Substitutions in a minibinder against a bacterial COQ10 START domain protein

The target is a bacterial protein containing a coenzyme Q-binding protein COQ10 START domain. The binding site spans several strands and adjoining loops, where charged side chains surround hydrophobic and aromatic ones. All structures and changes in binding described here are computed, not measured in the laboratory.

Target sequence: MGEEFSISKSAVIDAGTGSVWRVVADPLNAAIYLDSIINVRRVEGNLYLLREVVAPEKEGNLTMSEYLMEVIEYEEKKSLMFRVYLDSVRRKDFGFRLEPRGREKTRLTYRVKTNFVIAMNGEIGREIDSIIDRIARMAMNRSSSRRIGLAGGISINRGHLYQ

Starting binder sequence: MTREEVLLVLQQIASESGDLREKVKKILEAIEEKIKTKPITEEEREKYEKFKSILESGGSVSDEQLEEVIELAIRILTD

Predicted complex (target, then binder):
Amino acid sequence: MGEEFSISKSAVIDAGTGSVWRVVADPLNAAIYLDSIINVRRVEGNLYLLREVVAPEKEGNLTMSEYLMEVIEYEEKKSLMFRVYLDSVRRKDFGFRLEPRGREKTRLTYRVKTNFVIAMNGEIGREIDSIIDRIARMAMNRSSSRRIGLAGGISINRGHLYQ
Amino acid sequence: MTREEVLLVLQQIASESGDLREKVKKILEAIEEKIKTKPITEEEREKYEKFKSILESGGSVSDEQLEEVIELAIRILTD
Repeated sequence: MGEEFSISKSAVIDAGTGSVWRVVADPLNAAIYLDSIINVRRVEGNLYLLREVVAPEKEGNLTMSEYLMEVIEYEEKKSLMFRVYLDSVRRKDFGFRLEPRGREKTRLTYRVKTNFVIAMNGEIGREIDSIIDRIARMAMNRSSSRRIGLAGGISINRGHLYQ
Repeated sequence: MTREEVLLVLQQIASESGDLREKVKKILEAIEEKIKTKPITEEEREKYEKFKSILESGGSVSDEQLEEVIELAIRILTD
């Protein structure tokens, strides 16, 4: 049951590692930067339950799923990894590595590893870029002002509902 | 079963089952089968009986109850 697929992408964020870490280190925040996740709840210790809602591309019923997620790697302000159980066989690990680039900049690396093959196309790269961009916006708002979220989760969830 | 094996079983139930009520029901069935051969604590028995009562009453099941029954299942099913 070894690794079958791995990809990572990096970007430099105009926020210090502390600000970036506050966004990524709380597993509950995954509902904010992961596009289809509407909430994350703690089950016990380092185990969480993700709730995903996916709208069909056209008219149709929403699909709702629950996934167990574990924190499998944690090094404060440096790295963490989550393991998401997709079904009885498939697992998807995703996570972050933070490297300071001066006092007010951070190189953020987003990593995905799976035990199954994922089709190699441009969509996964763009999805990762979008996730990094959302994290960057959250971290930069926390660096200057804590006003992120006023227009909130309803807007994010409404976008997911029509995808 | 190891903890990971238990998580995979619980994930299979979550993936194959319909609504929250069905998920909780299937998890309780797995617990019920295990406790036929494994002694459990008074606390674990009380929680198990609570969830059985909720299902027998026909009431709705919440996300929090799913989380609680998953936690119970991990405790009981893991060797």

The 79-residue binder meets the site mainly through helices 1 and 4. Each mutant carries one binder substitution and is compared with the reference, the best design so far, which is initially the starting sequence.

Leu10Ile, in helix 1, is predicted to bind much more weakly. Leu10 only grazes target Leu68, yet the mutant has no reliable pose. So marginal a contact does not explain the loss, although β-branched isoleucine may disturb the helix.

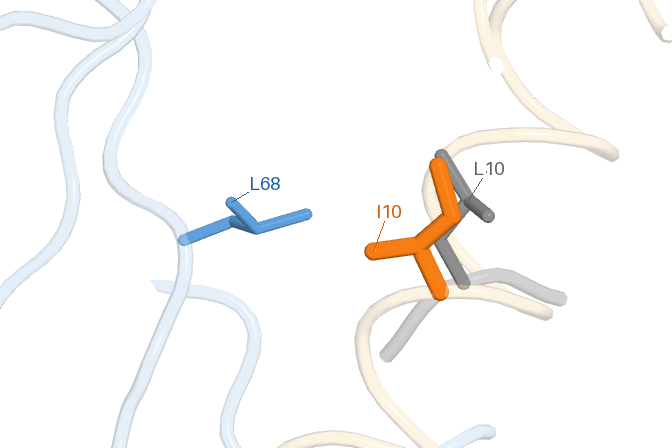
Leu10Ile near target Leu68, with the old side chain in gray, the new one in orange and target residues in blue. Here and below, any dashes link polar atoms that lie close in one sampled model; only those that persist from model to model count as bonds in the text.

Ser15Gly, also in helix 1, makes the modelled interaction far weaker. Ser15 hydrogen-bonds to the backbone of target Leu86 in a loop. Glycine has no hydroxyl and adds flexibility, and the mutant cannot be placed with confidence.

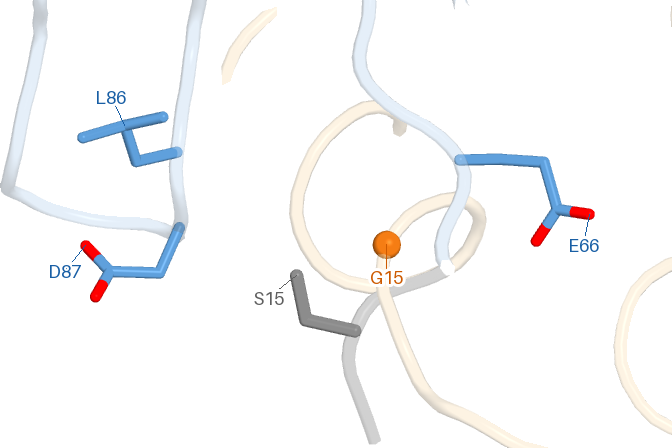
Ser15Gly superimposed on the reference pose, with target Glu66, Leu86 and Asp87.

Ser15Ala is expected to reduce affinity sharply, again leaving the pose uncertain. Alanine favors helices but cannot replace the hydrogen bond to target Leu86, which suggests that the hydroxyl matters more here than helix stability.

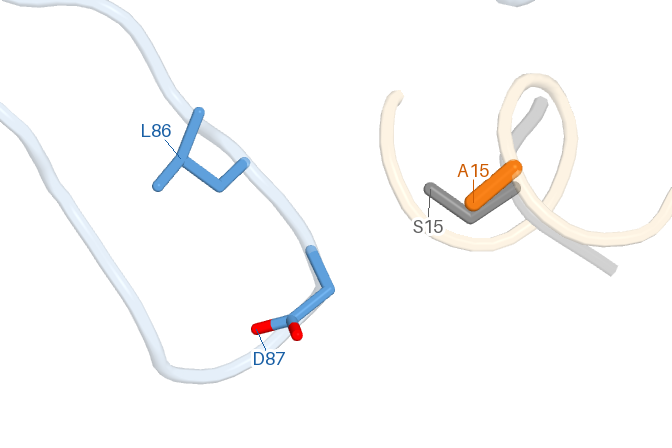
Ser15Ala beside target Leu86 and Asp87.

With Glu4Gln, near the start of helix 1, the modelled interaction gets much weaker. Glu4 forms a salt bridge with target Arg91, and no dependable pose emerges with glutamine. The two side chains are similar in size, so the lost charge is the likely cause.

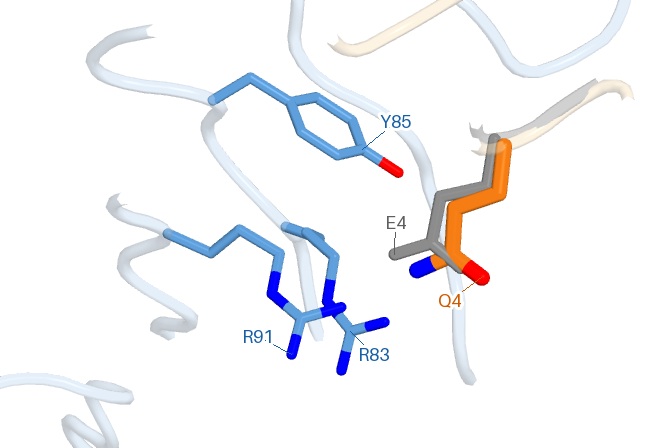
Glu4Gln superimposed on the reference pose, with target Arg83, Tyr85 and Arg91.

Leu7Ile is predicted to bind far more weakly. From helix 1, Leu7 rests against target Leu47 and Tyr85, whereas the mutant has no well-defined placement. Isoleucine is comparably hydrophobic but branches closer to the backbone, so this patch appears to select for shape.

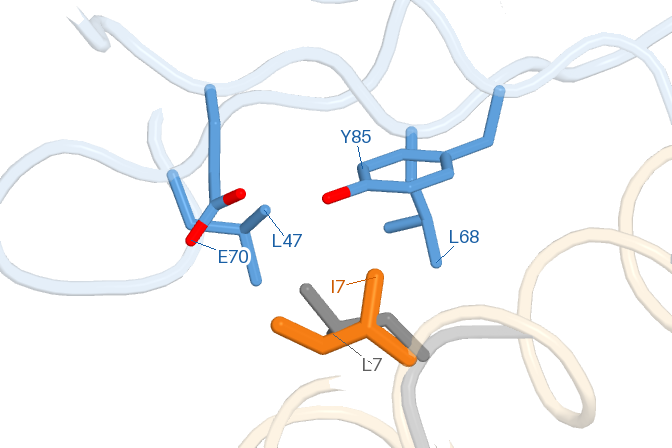
Leu7Ile superimposed on the reference pose, with target Leu47, Leu68, Glu70 and Tyr85.

In helix 4, Glu67Asp is expected to reduce affinity greatly. Glu67 lies against target Arg41 and Val43 and forms a salt bridge with Arg41. Aspartate keeps the charge but yields no convincing pose, perhaps because it is too short to preserve these contacts.

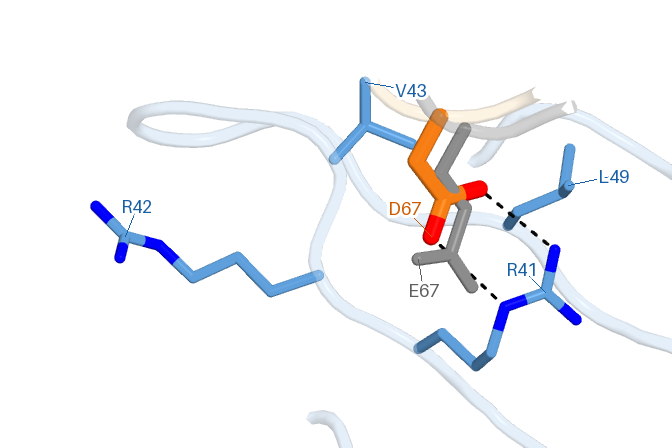
Glu67Asp with target Arg41, Arg42, Val43 and Leu49.

Gln11Leu weakens the modelled interaction severely. Gln11, in helix 1, hydrogen-bonds to the target backbone at Glu66 and Leu68 and fits against Tyr67, Tyr85, Leu86 and Asp87. Leucine cannot satisfy those backbone groups, which may be why its pose remains unresolved.

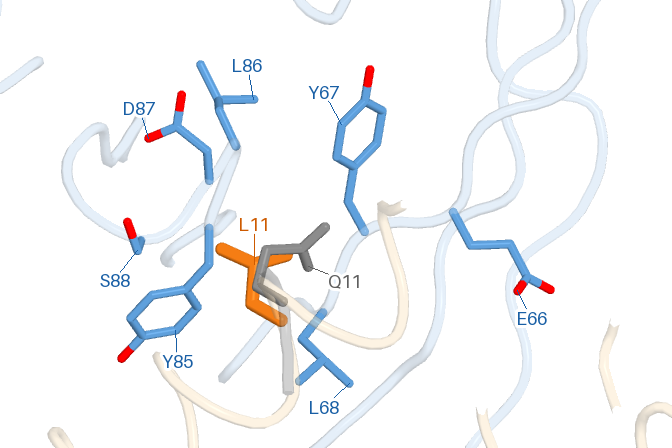
Gln11Leu among target Glu66, Tyr67, Leu68, Tyr85, Leu86 and Asp87.

Leu8Met, in helix 1, is predicted to bind much more tightly. Methionine retains the contacts of leucine with target Tyr85 and Ser88 and also reaches Val89, while binder Glu4 gains packing against Tyr85. The longer, flexible side chain probably follows the target loop more closely. This mutant becomes the reference.

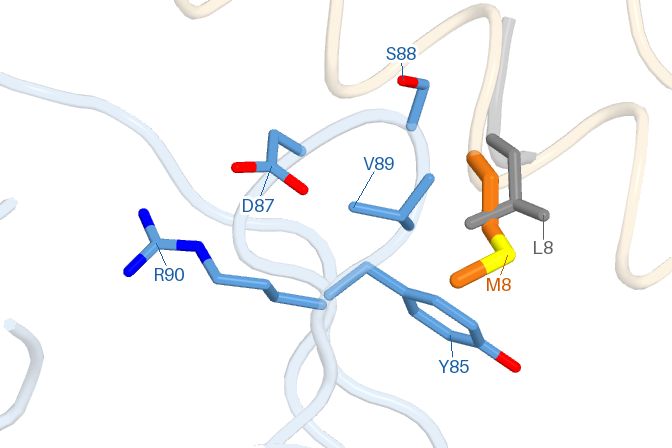
Leu8Met with target Tyr85, Ser88, Val89 and neighboring residues.

Ser15Gly, now combined with Met8, makes the modelled interaction much weaker. A pose is obtained, but the hydrogen bond to target Leu86 is gone and Gly15 merely brushes target Glu66. The added packing at position 8 apparently cannot replace the hydroxyl.

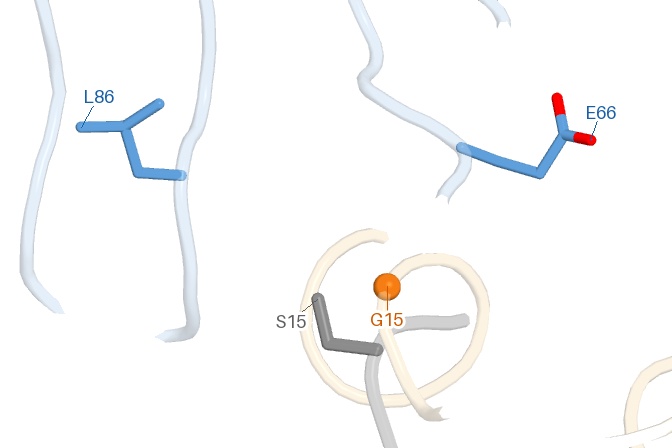
Ser15Gly near target Glu66 and Leu86.

Gln11Met is expected to reduce affinity substantially, and its placement is unreliable. Methionine approximates the reach of glutamine but lacks the amide that bonds to the target backbone at Glu66 and Leu68. As with leucine, hydrophobic bulk seems a poor substitute.

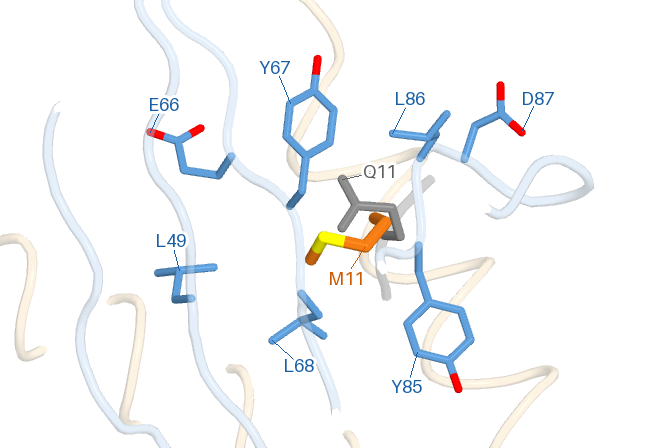
Gln11Met with target Glu66, Tyr67, Leu68, Tyr85 and neighboring residues.

Leu7Gln is predicted to bind far more weakly. The binder adopts a different pose, in which Gln7 hydrogen-bonds to the backbone of target Val53 and contacts target Leu62 instead of Leu47 and Tyr85. Together with the isoleucine mutant, this suggests that the original patch needs both the hydrophobicity and the shape of leucine.

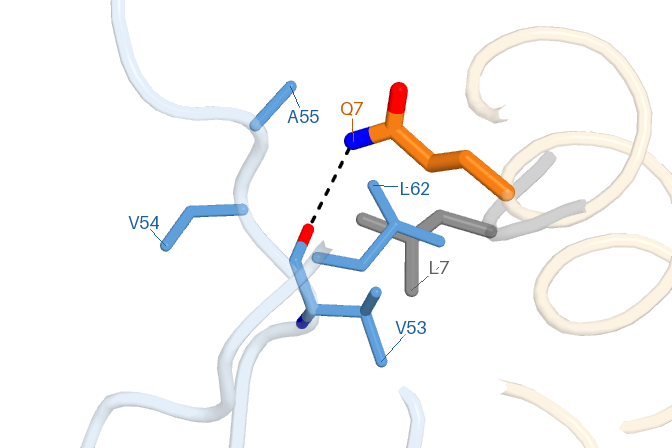
Leu7Gln with target Val53, Val54, Ala55 and Leu62, with the reference binder superimposed on the mutant's pose.

Glu4Asn causes a large drop in expected affinity. In the current reference, Glu4 forms salt bridges with target Arg83 and Arg91 and lies against Tyr85. Asparagine is neutral and shorter, probably cannot maintain this arrangement, and gives no trustworthy pose.

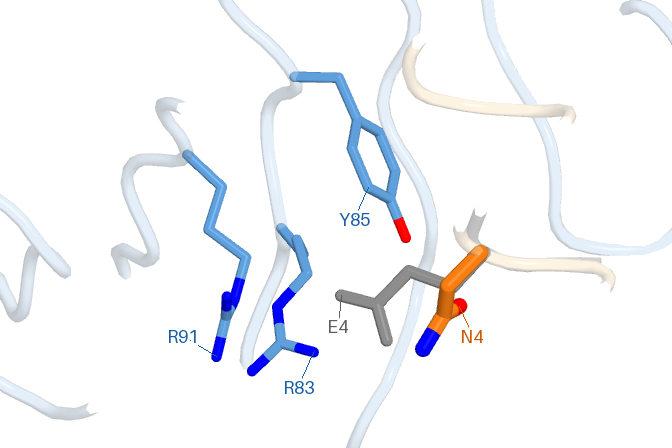
Glu4Asn superimposed on the reference pose, with target Arg83, Tyr85 and Arg91.

For Glu4Lys, the modelled interaction is far weaker and the placement uncertain. Lysine would bring a positive charge toward target Arg83 and Arg91. Since the neutral replacements also fare badly, losing the carboxylate may be enough even without repulsion.

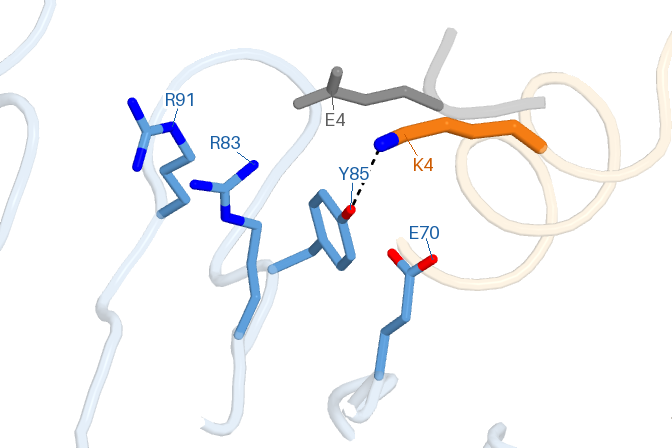
Glu4Lys with target Glu70, Arg83, Tyr85 and Arg91.

Gln12Gly, in helix 1, is expected to enhance affinity. Gln12 contacts target Ser88 and hydrogen-bonds to its backbone, whereas glycine only skims target Asp87 and Ser88. Elsewhere, binder Lys23 in helix 2 gains packing against target Glu66. The contacts do not clearly explain the gain, though removing the side chain may ease the fit against the loop. The mutant, carrying Met8 and Gly12, becomes the reference.

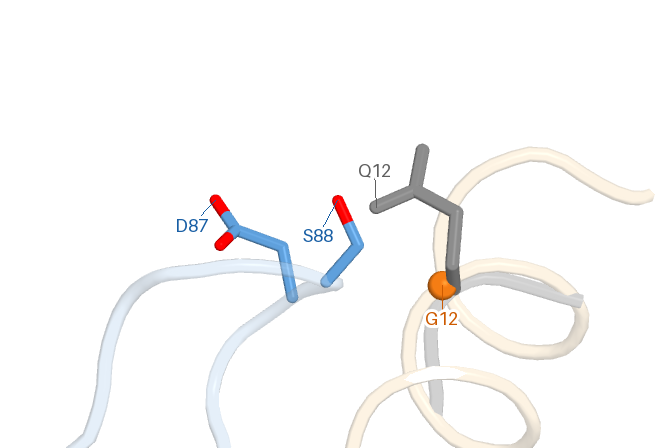
Gln12Gly beside target Asp87 and Ser88.

Gln11Gly is predicted to bind more weakly. The hydrogen bonds of Gln11 disappear, leaving faint contact with target Leu68, Tyr85 and Asp87. Binder Ala14 now touches target Glu66, and binder Ser15 gains a backbone hydrogen bond with Glu66 and contact with Tyr67. However, binder Glu4 and Lys23 lose their packing on target Tyr85 and Glu66, respectively, and binder Glu64 loses a salt bridge with target Arg41. The new contacts appear to compensate only partly for the missing amide.

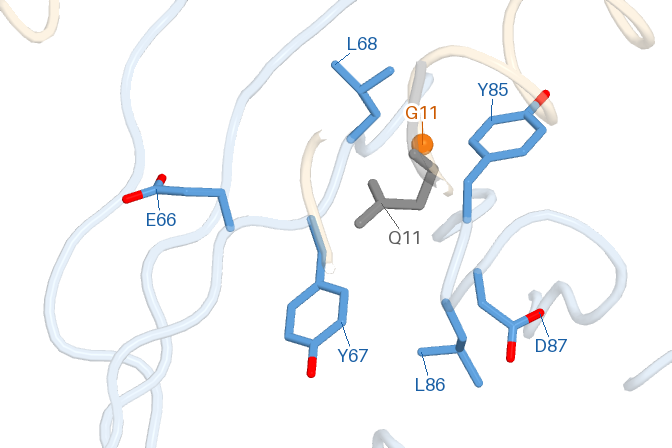
Gln11Gly among target Glu66, Tyr67, Leu68, Tyr85, Leu86 and Asp87.

Ile74Leu, in helix 4, leaves the modelled interaction essentially unchanged. Both side chains make only glancing contact with target Glu44 and Leu47. Binder Lys23 loses its packing on target Glu66, while binder Glu71 no longer sits close to the like charge of target Glu44, and these effects may be minor or cancel. The reference keeps Ile74.

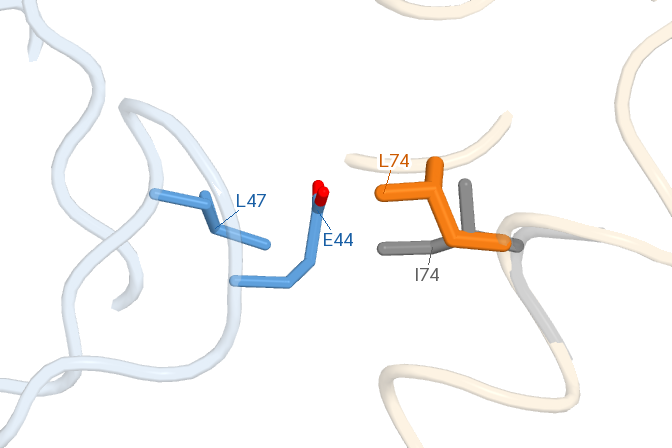
Ile74Leu near target Glu44 and Leu47.

The best design overall carries Leu8Met and Gln12Gly. It has a confidently modelled interface and is predicted to bind much more tightly than the starting design.

Final binder sequence: MTREEVLMVLQGIASESGDLREKVKKILEAIEEKIKTKPITEEEREKYEKFKSILESGGSVSDEQLEEVIELAIRILTD

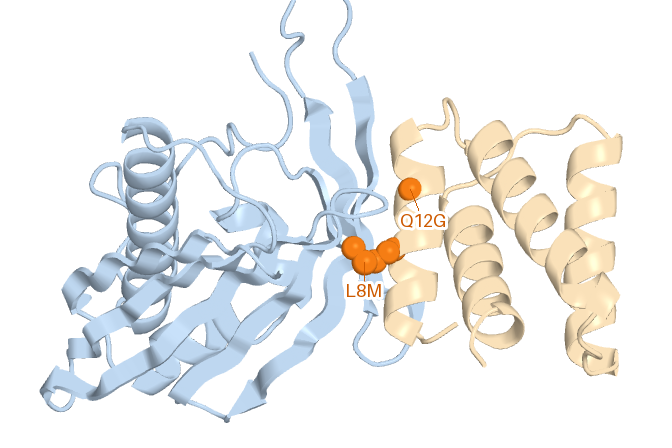
The final complex, with the target in pale blue, the binder in pale orange and the side chains that differ from the start as orange spheres.

The predictions favor a binder whose helix 1 combines hydrophobic packing around target Tyr85 with precise polar contacts. Binder position 7 prefers leucine against target Leu47 and Tyr85, and position 8 prefers methionine, which extends to target Val89. The amide of Gln11 and the hydroxyl of Ser15 pair with the target backbone, while glycine suits position 12 better than glutamine.

Around this core, the predictions favor glutamate at binder position 4, facing target Arg83 and Arg91, and at position 67, facing target Arg41. Binder Arg3, Lys23, Asp63 and Glu64 supply further salt bridges, although their importance is untested. Peripheral position 74 accepts leucine or isoleucine. The changes to avoid are removing the charge at position 4, shortening the acid at 67, stripping the polar groups from 11 or 15, placing glutamine at 7, and exchanging leucine for isoleucine at 7 or 10.